The target was an ester cyclase from Deinococcus malanensis.

Target sequence: MTGTLEQTQSMATREFMGRYAQALQGPKTPERLNELIADDTLLRHIAEAEAALPGYTIDVEDLVIEGSKAVLRGRLCGVQRGEFHGVPPTGREVNVPIFVMYDVQNGRITRHWMMLDTLAMMQQLGVVSA

Starting nanobody, numbered sequentially along the chain: QVQLVESGGGLVQPGGSLRLSCAASGFTIDDYIVAWFRQAPGKEREGVSWLFVDEGTTTYVDSVKDRFTISRHNANNTVYLQMNMLKPEDTAIYYCAAFPSYYSSSSDEESSYWGQGTQVTVSS

Here is the predicted structure of the unmutated complex.
Amino acid sequence: MTGTLEQTQSMATREFMGRYAQALQGPKTPERLNELIADDTLLRHIAEAEAALPGYTIDVEDLVIEGSKAVLRGRLCGVQRGEFHGVPPTGREVNVPIFVMYDVQNGRITRHWMMLDTLAMMQQLGVVSA
Amino acid sequence: QVQLVESGGGLVQPGGSLRLSCAASGFTIDDYIVAWFRQAPGKEREGVSWLFVDEGTTTYVDSVKDRFTISRHNANNTVYLQMNMLKPEDTAIYYCAAFPSYYSSSSDEESSYWGQGTQVTVSS
């Protein structure tokens, strides 16, 4: 019984993460994002990333699911056309590793924990030597 | 409580020098990028210089390269901006900011810190 409920919850989380990953490949409108995300901080971070890297994608490499938690391992990909950490637009491509853990409740993300290599990004933007 | 406090601004004649300080309290800067920004009247804030504290790597925008030097003094959790050969175009409020070297965020945490700014005025 308990194991069956956990399996059902993990399947629902995996199905949700499939929809979320697909949304990250396309336009990130407030209407789309608000259907998937209840975490206001995550919404703000996505808006900031979109401003710096319009049309960026998260290319998913691995997805680990347990119950209502998901860990996404992937790559953040885009072209810098807006300001990032004071760096004016460079027009350069970035492709950096990203890890994000999510809590998923009631078909929406309620919390997140994200790590991204800012040094690698700044090197790709040509601000810092490799 | 976490703070960044800038100091060292002032009035200086063209060609002069100033040294700005950014003192961090409530955290250690070891795992941060510490950066200087400036905002001139009527203009948008712009980045000036970056120090990747742990690695020791520095970089600068072209307009200040060879005139400004960003550095750290390990003993006092402070980052400096040495500004030489100052020009009227360098007149601005200078801000210090700290960003984690690995961009991390969560639903409950701030990811960056900013100081209050210090005025630099270069005029005859």
């Amino acid at each position: 019984m308990t194991g069956t409920l956990e399996q059902t919850q993990s399947m629902a989380t995996r199905e949700f993460m499939g929809r979320y990953a697909q949304a990250l490949q396309g336009p990130k409108t407030p209407e789309r994002l608000n259907e998937l995300i209840a975490d206001d901080t995550l919404l703000r971070h996505i808006a900031e990333a979109e401003a710096a890297l319009p049309g960026y994608t998260i290319d998913v490499e691995d997805l680990v699911i347990e119950g209502s938690k998901a860990v996404l391992r992937g790559r953040l990909c885009g072209v810098q056309r807006g300001e990032f950490h004071g760096v004016p637009p460079t027009g350069r491509e970035v492709n950096v590793p990203i890890f994000v853990m999510y809590d998923v409740q009631n078909g929406r993300i309620t919390r997140h924990w994200m790590m991204l290599d800012t040094l690698a990004m700044m090197q790709q933007l040509g601000v810092v030597s490799a | 409580q976490v703070q960044l406090v800038e100091s060292g601004g002032g009035l200086v004649q063209p060609g002069g020098s100033l040294r700005l300080s950014c003192a961090a309290s409530g955290f250690t800067i070891d795992d941060y990028i510490v950066a200087w920004f400036r905002q001139a009247p009527g203009k948008e804030r712009e980045g000036v210089s970056w120090l990747f504290v742990d690695e020791g790597t520095t970089t600068y925008v072209d307009s200040v390269k060879d005139r400004f030097t960003i550095s750290r003094h390990n003993a006092n959790n402070t980052v400096y901006l040495q500004m030489n050969m100052l020009k009227p175009e360098d007149t601005a409020i200078y801000y210090c900011a700290a960003f984690p070297s690995y961009y991390s965020s969560s639903s409950d945490e701030e990811s960056s810190y900013w100081g209050q700014g210090t005025q630099v005025t270069v005029s005859s």

Every structure and binding outcome here was computed, and none was measured.

The first variant combined Phe52→Tyr in CDR2 with Ser106→Gly in CDR3. Phe52 had rested against the target's Leu119, Met122 and Val128, and Ser106 against its Trp113. Predicted binding hardly changed, and neither swap was kept. The pose shifted, leaving Tyr52 with only Leu119 and costing CDR2 two hydrogen bonds. A new backbone bond from CDR3 to the target's Met114 may have helped compensate.

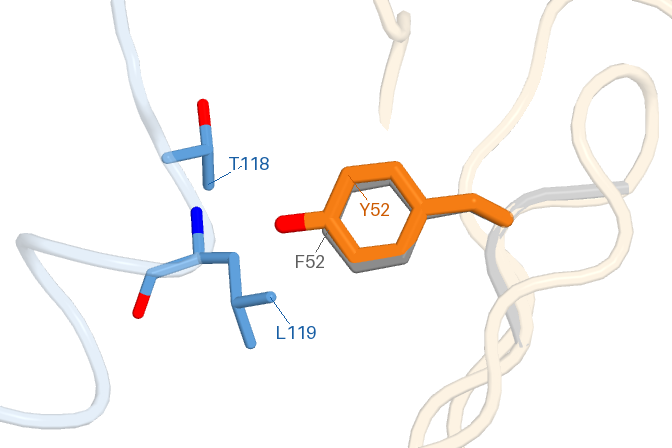
Phe52→Tyr by the target's Thr118 and Leu119, with the old binder laid onto the new pose (old side chain gray, new orange, target blue). Only one of the repeated predictions is pictured each time, with dashes for its possible hydrogen bonds; the text counts only contacts that most of the models share.

Tyr102→Phe and Tyr103→Phe removed two hydroxyls from CDR3. Tyr102 had touched the target's Met115 and Asp117, while Tyr103 lay on Met114 and Leu116 and made backbone hydrogen bonds to Leu116 and Thr118. The calculation disfavored the pair and found no reliable pose. Neither hydroxyl had a clear bonding partner, so the contacts left the loss unexplained.

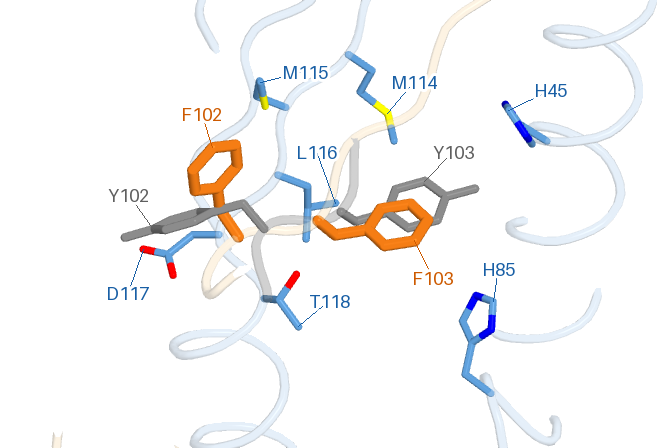
Tyr102→Phe and Tyr103→Phe near the target's Met114 to Thr118.

Phe52→Met and Tyr103→Glu replaced the rings lying on the target's Leu119 and Met114, respectively. Predicted binding was weaker, with the nanobody's placement uncertain. A carboxylate may have suited the nonpolar Met114 and Leu116 poorly, though the flexible methionine could have contributed.

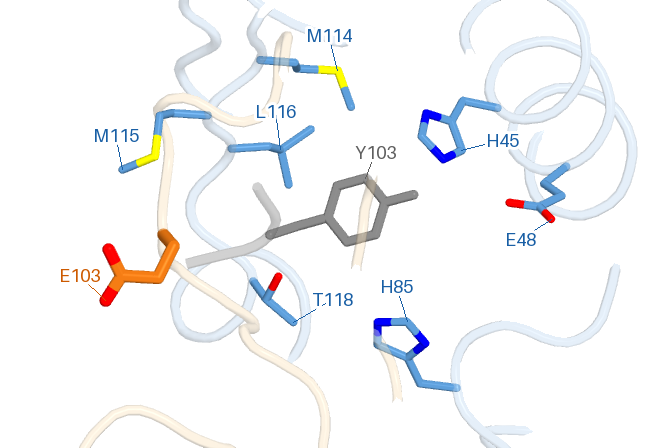
Tyr103→Glu laid onto the earlier pose, near the target's Met114 and Leu116.

Thr28→Asn changed a CDR1 residue with no steady target contact, while Phe52→Leu shrank the side chain covering the target's Leu119, Met122 and Val128. The pair was predicted to be harmless but no help, and was dropped. Asn28 made no lasting contact and Leu52 reached only Leu119, suggesting that the starting design could spare some packing there.

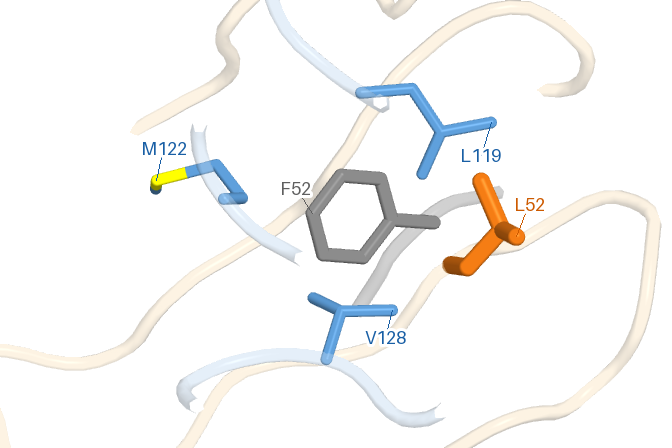
Phe52→Leu beside the target's Leu119, Met122 and Val128.

Phe52→Leu was then paired with Pro100→Leu, at a CDR3 residue that had only grazed the target's Thr118. The modelled interface deteriorated, and no dependable pose emerged. Since Leu52 had just been tolerated, suspicion fell on losing the proline, whose ring may have stiffened the loop.

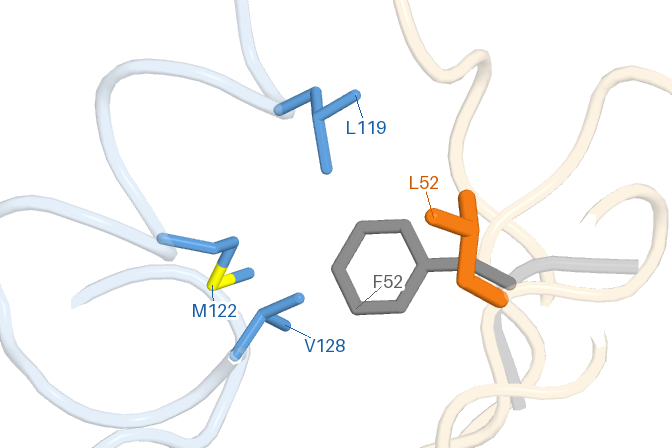
Phe52→Leu with the target's Leu119, Met122 and Val128.

Thr57→Ala trimmed a CDR2 contact with the target's Val128, and Ser106→Phe put a ring where serine had met the target's Trp113. This variant was predicted to be harmful and could not be placed with confidence. Lost packing or crowding beside Trp113 could each have been responsible.

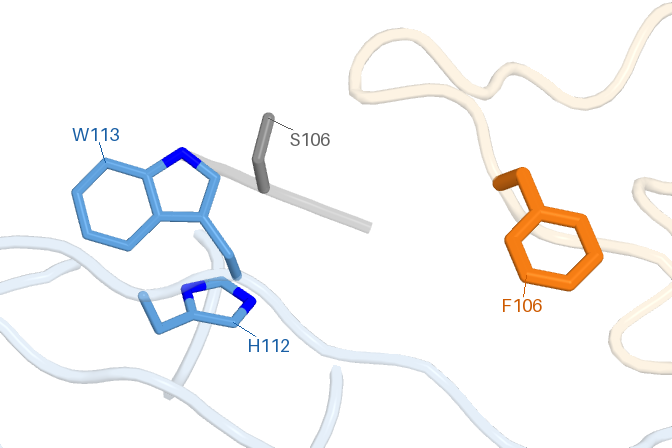
Ser106→Phe laid onto the earlier pose, by the target's His112 and Trp113.

Next came Thr59→Pro and Tyr103→Asn. Thr59, in CDR2, had touched the target's Val127 and hydrogen-bonded to its backbone, and Tyr103 had covered Met114 and Leu116. The calculation disfavored the variant, leaving its pose unresolved. Proline lacks threonine's hydroxyl and asparagine is short and polar, so both sites may have suffered.

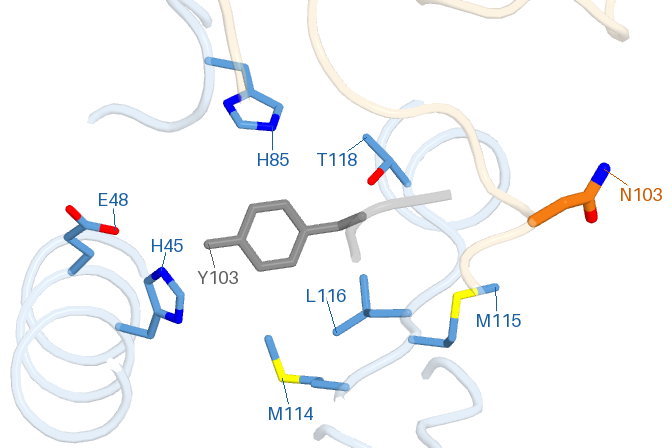
Tyr103→Asn laid onto the earlier pose, near the target's Met114, Leu116 and Thr118.

Phe99→Arg and Asp108→Tyr altered two CDR3 contacts, a ring against the target's His85 and a salt bridge with its Arg111. Predicted binding weakened, and the model settled on no clear arrangement. Tyrosine could not have kept the charge pair, and arginine may have been too polar for the packing role at 99.

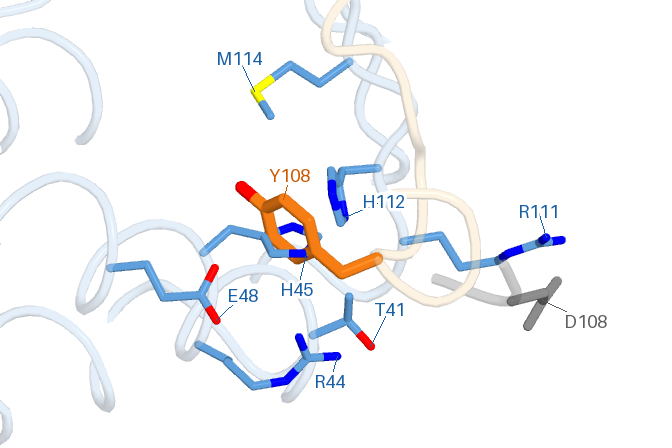
Asp108→Tyr laid onto the earlier pose, near the target's Arg44 and Arg111.

Phe99→Leu and Tyr103→Arg replaced the ring on the target's His85 and the one on its Met114 and Leu116. The modelled interface improved greatly, and this became the best design so far. Leu99 still met His85, whereas Arg103 only brushed the target's strand from Met114 to Leu116. The binder's Pro100 and Ser101 gained backbone hydrogen bonds to the target's His85 and Thr118, and its Tyr102 left Met115 for His45. The benefit probably came from this resettling of CDR3, though neither swap could be credited alone.

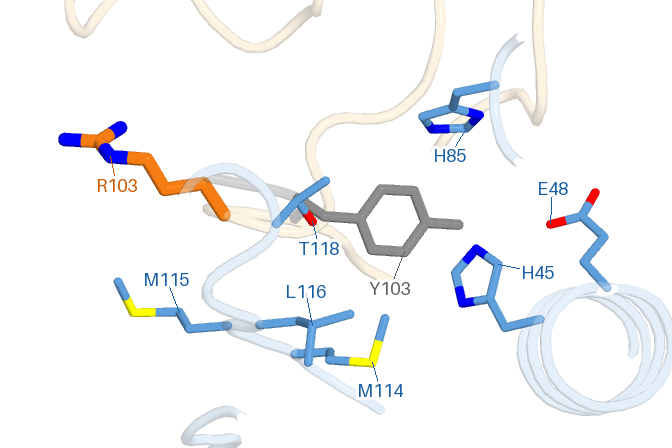
Tyr103→Arg near the target's His45, Glu48, Met114 and Leu116.

On that background came Thr57→Val and Ser105→Pro. Thr57 now lay against the target's Leu119, while Ser105, in CDR3, touched its Met114 and shared a backbone hydrogen bond with it. Predicted binding was stronger, and both swaps joined the best design so far. Val57 kept the Leu119 contact, and Pro105 gave up the hydrogen bond but nestled against the target's Trp113 and Met115. The binder's Ser107 traded a bond to the target's Asp39 for one to Arg111. Nonpolar side chains plausibly suited both patches, and proline may also have steadied the loop.

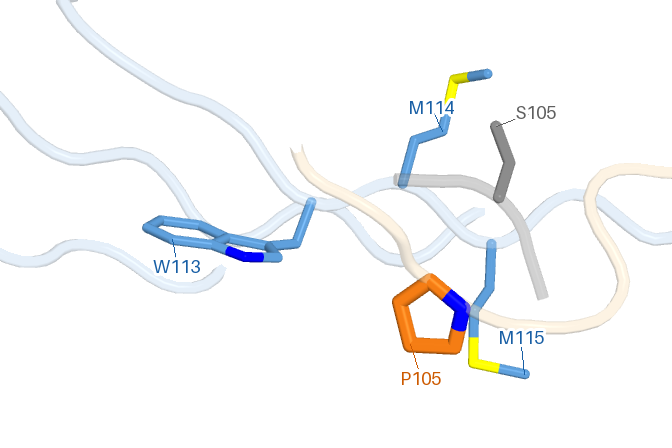
Ser105→Pro by the target's Trp113, Met114 and Met115, with the old binder laid onto the new pose.

Phe52→Tyr and Tyr102→Trp enlarged two rings. Phe52 still covered the target's Leu119, Met122 and Val128, and Tyr102 now sat against His45, Met114 and Leu116, pairing backbones with the last. The calculation strongly disfavored the variant and gave no trustworthy pose. Tyr52 had been tolerated in the starting design, so the bulky tryptophan was the likelier cause.

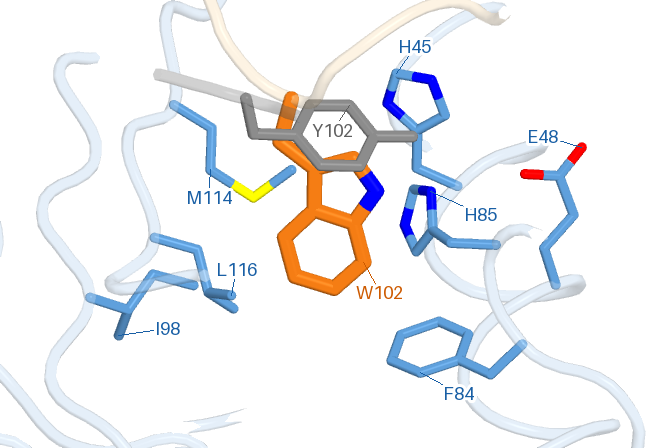
Tyr102→Trp among the target's His45, Met114 and Leu116.

Pro100→Leu and Glu110→Pro changed CDR3 residues whose backbones had hydrogen-bonded to the target's His85 and Arg44, respectively. The pair was predicted to be harmful. Leu100 kept its bond, but Pro110 made no steady contact and the binder's Pro105 came away from the target's Trp113. Moving a proline from one site to another may have reshaped the loop, at a cost that new contacts elsewhere did not repay.

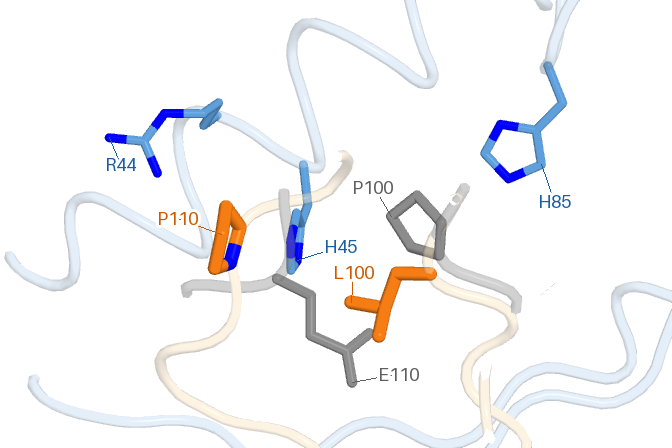
Pro100→Leu and Glu110→Pro with the target's Arg44, His45 and His85.

Phe52→Leu and Tyr102→Thr shrank the side chains resting on the target's Leu119 patch and on its His45, Met114 and Leu116. Predicted binding was much weaker, and the pose became uncertain. Threonine was probably too short to span tyrosine's three partners, although Leu52 might also have mattered more in this design.

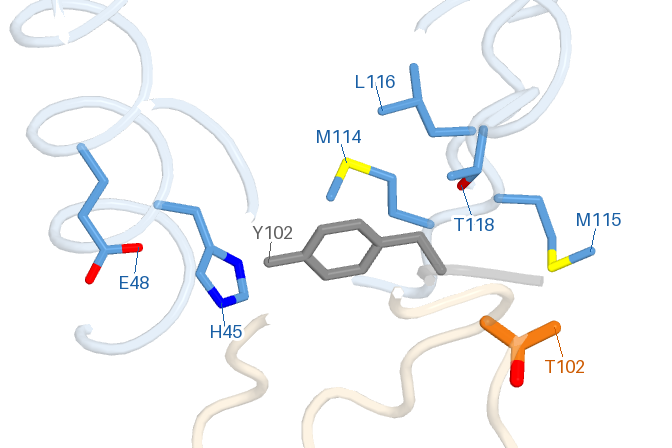
Tyr102→Thr near the target's His45, Met114 and Leu116.

Tyr102→Leu altered that same three-way contact, alongside Ser107→Ala, where serine had touched the target's Arg111 and Trp113 and hydrogen-bonded to the arginine. The modelled interface deteriorated. Leu102 held on to Met114, Leu116 and the backbone pairing but missed His45, and Ala107 retained only Trp113. Tyrosine's reach, serine's hydroxyl or both apparently mattered.

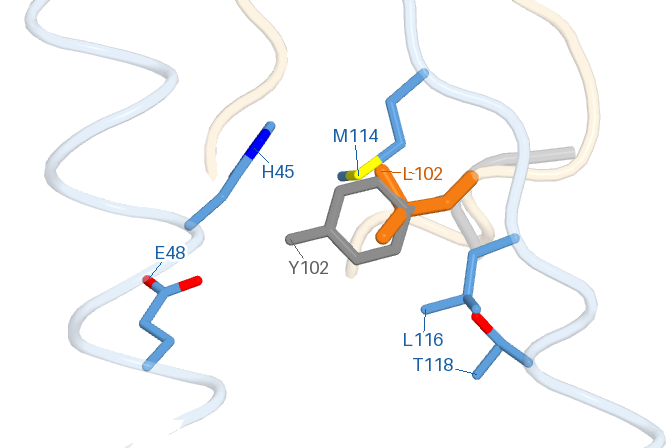
Tyr102→Leu with the target's His45, Met114 and Leu116.

Ser101→Val and Ser106→Gly removed two CDR3 serines, the first backbone-bonded to the target's Thr118 and the second skimming its His112 to Met114. The calculation disfavored them. Val101 preserved the bond, but the binder's Pro105 and Ser107 both lost the target's Trp113, and Ser107 lost its bond to Arg111. Glycine may have loosened this stretch, though it had been tolerated in the starting loop.

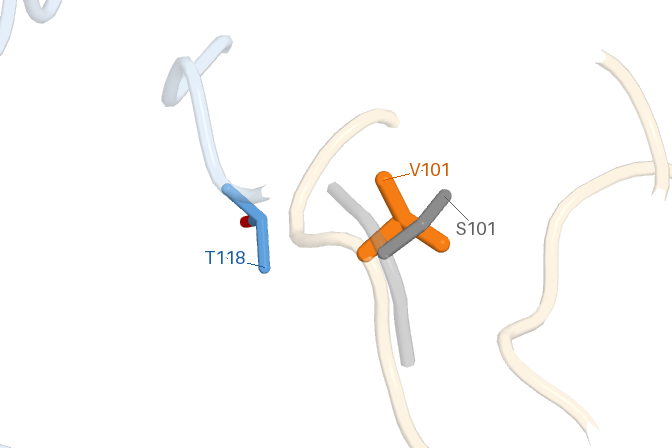
Ser101→Val beside the target's Thr118.

Phe52→Gln and Thr59→Asn put amides into CDR2. Phe52 had covered the target's Leu119, Met122 and Val128, while Thr59 touched Val127 and Val128 and bonded to the Val127 backbone. The pair was predicted to be very harmful, with no convincing pose. Polar amides were probably a poor match for so greasy a surface.

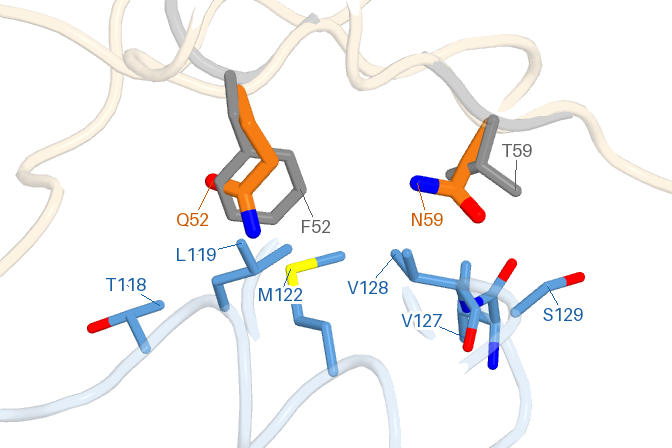
Phe52→Gln and Thr59→Asn laid onto the earlier pose, by the target's Leu119, Met122, Val127 and Val128.

Glu55→Ile changed a CDR2 residue lying on the target's Leu119, and Leu99→Phe restored the original ring against its His85. Predicted binding was weaker. Ile55 scarcely reached Leu119, which the binder's Val57 also lost. Phe99 still met His85, but the neighboring Pro100 no longer bonded to it. That bond had first appeared with Leu99, hinting that the smaller side chain made room for it.

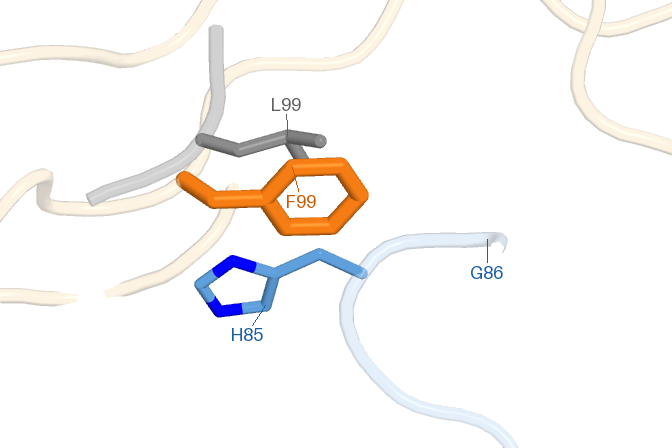
Leu99→Phe beside the target's His85 and Gly86.

Glu55→Phe and Glu110→Gln removed two negative charges, from residues that had touched the target's Leu119 and backbone-bonded to its Arg44, respectively. The modelled interface deteriorated sharply. Phe55 met Leu119 while the binder's Val57 lost it, and Gln110 only grazed Arg44 and His45. Weaker attraction to the arginine may have contributed, but these modest changes did not explain so large a drop.

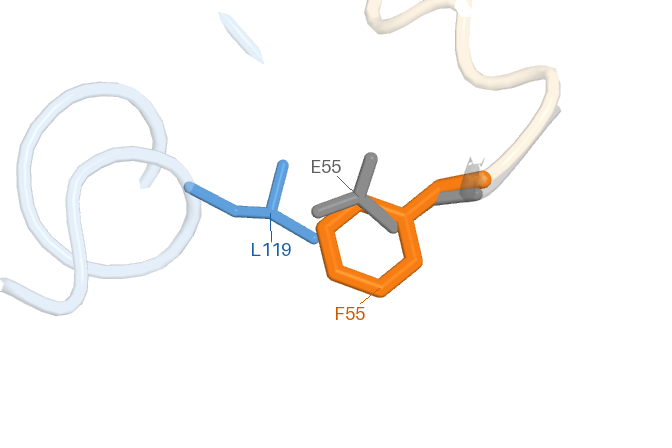
Glu55→Phe against the target's Leu119.

The best design overall carried Thr57→Val, Phe99→Leu, Tyr103→Arg and Ser105→Pro. Its modelled interface was confident, and its predicted binding was far stronger than the starting nanobody's.

Final sequence: QVQLVESGGGLVQPGGSLRLSCAASGFTIDDYIVAWFRQAPGKEREGVSWLFVDEGVTTYVDSVKDRFTISRHNANNTVYLQMNMLKPEDTAIYYCAALPSYRSPSSDEESSYWGQGTQVTVSS

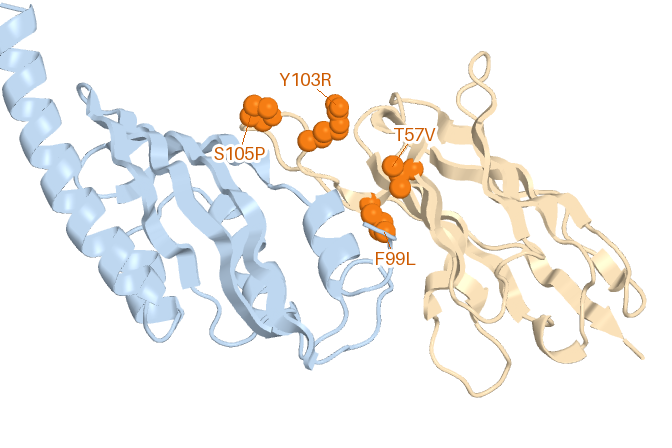
The final complex, with the target pale blue, the binder pale orange and the changed side chains as orange spheres.

The predictions favored a binder that covered two largely nonpolar areas. On the target's Leu119, Met122, Val127 and Val128, they favored CDR2's Trp50, Phe52 and Val57, with Thr59 supplying a hydroxyl to the Val127 backbone. Along the target's strand from Trp113 to Leu116, they favored Pro105 and a tyrosine at 102, long enough to reach His45 as well. Leu99, introduced with Arg103, accompanied backbone bonds from Pro100 and Ser101 to the target's His85 and Thr118. The target's arginines took polar partners: Ser107 for Arg111, and for Arg44 a salt bridge from Glu109 and a backbone bond from Glu110.

The calculation disfavored variants with amides at 52 and 59, larger or smaller residues at 102, hydrophobic replacements for Glu55, or the loss of Pro100, Ser107 or Glu110. Because every swap was tested with a partner, these preferences were firmer for the pairs than for any single position.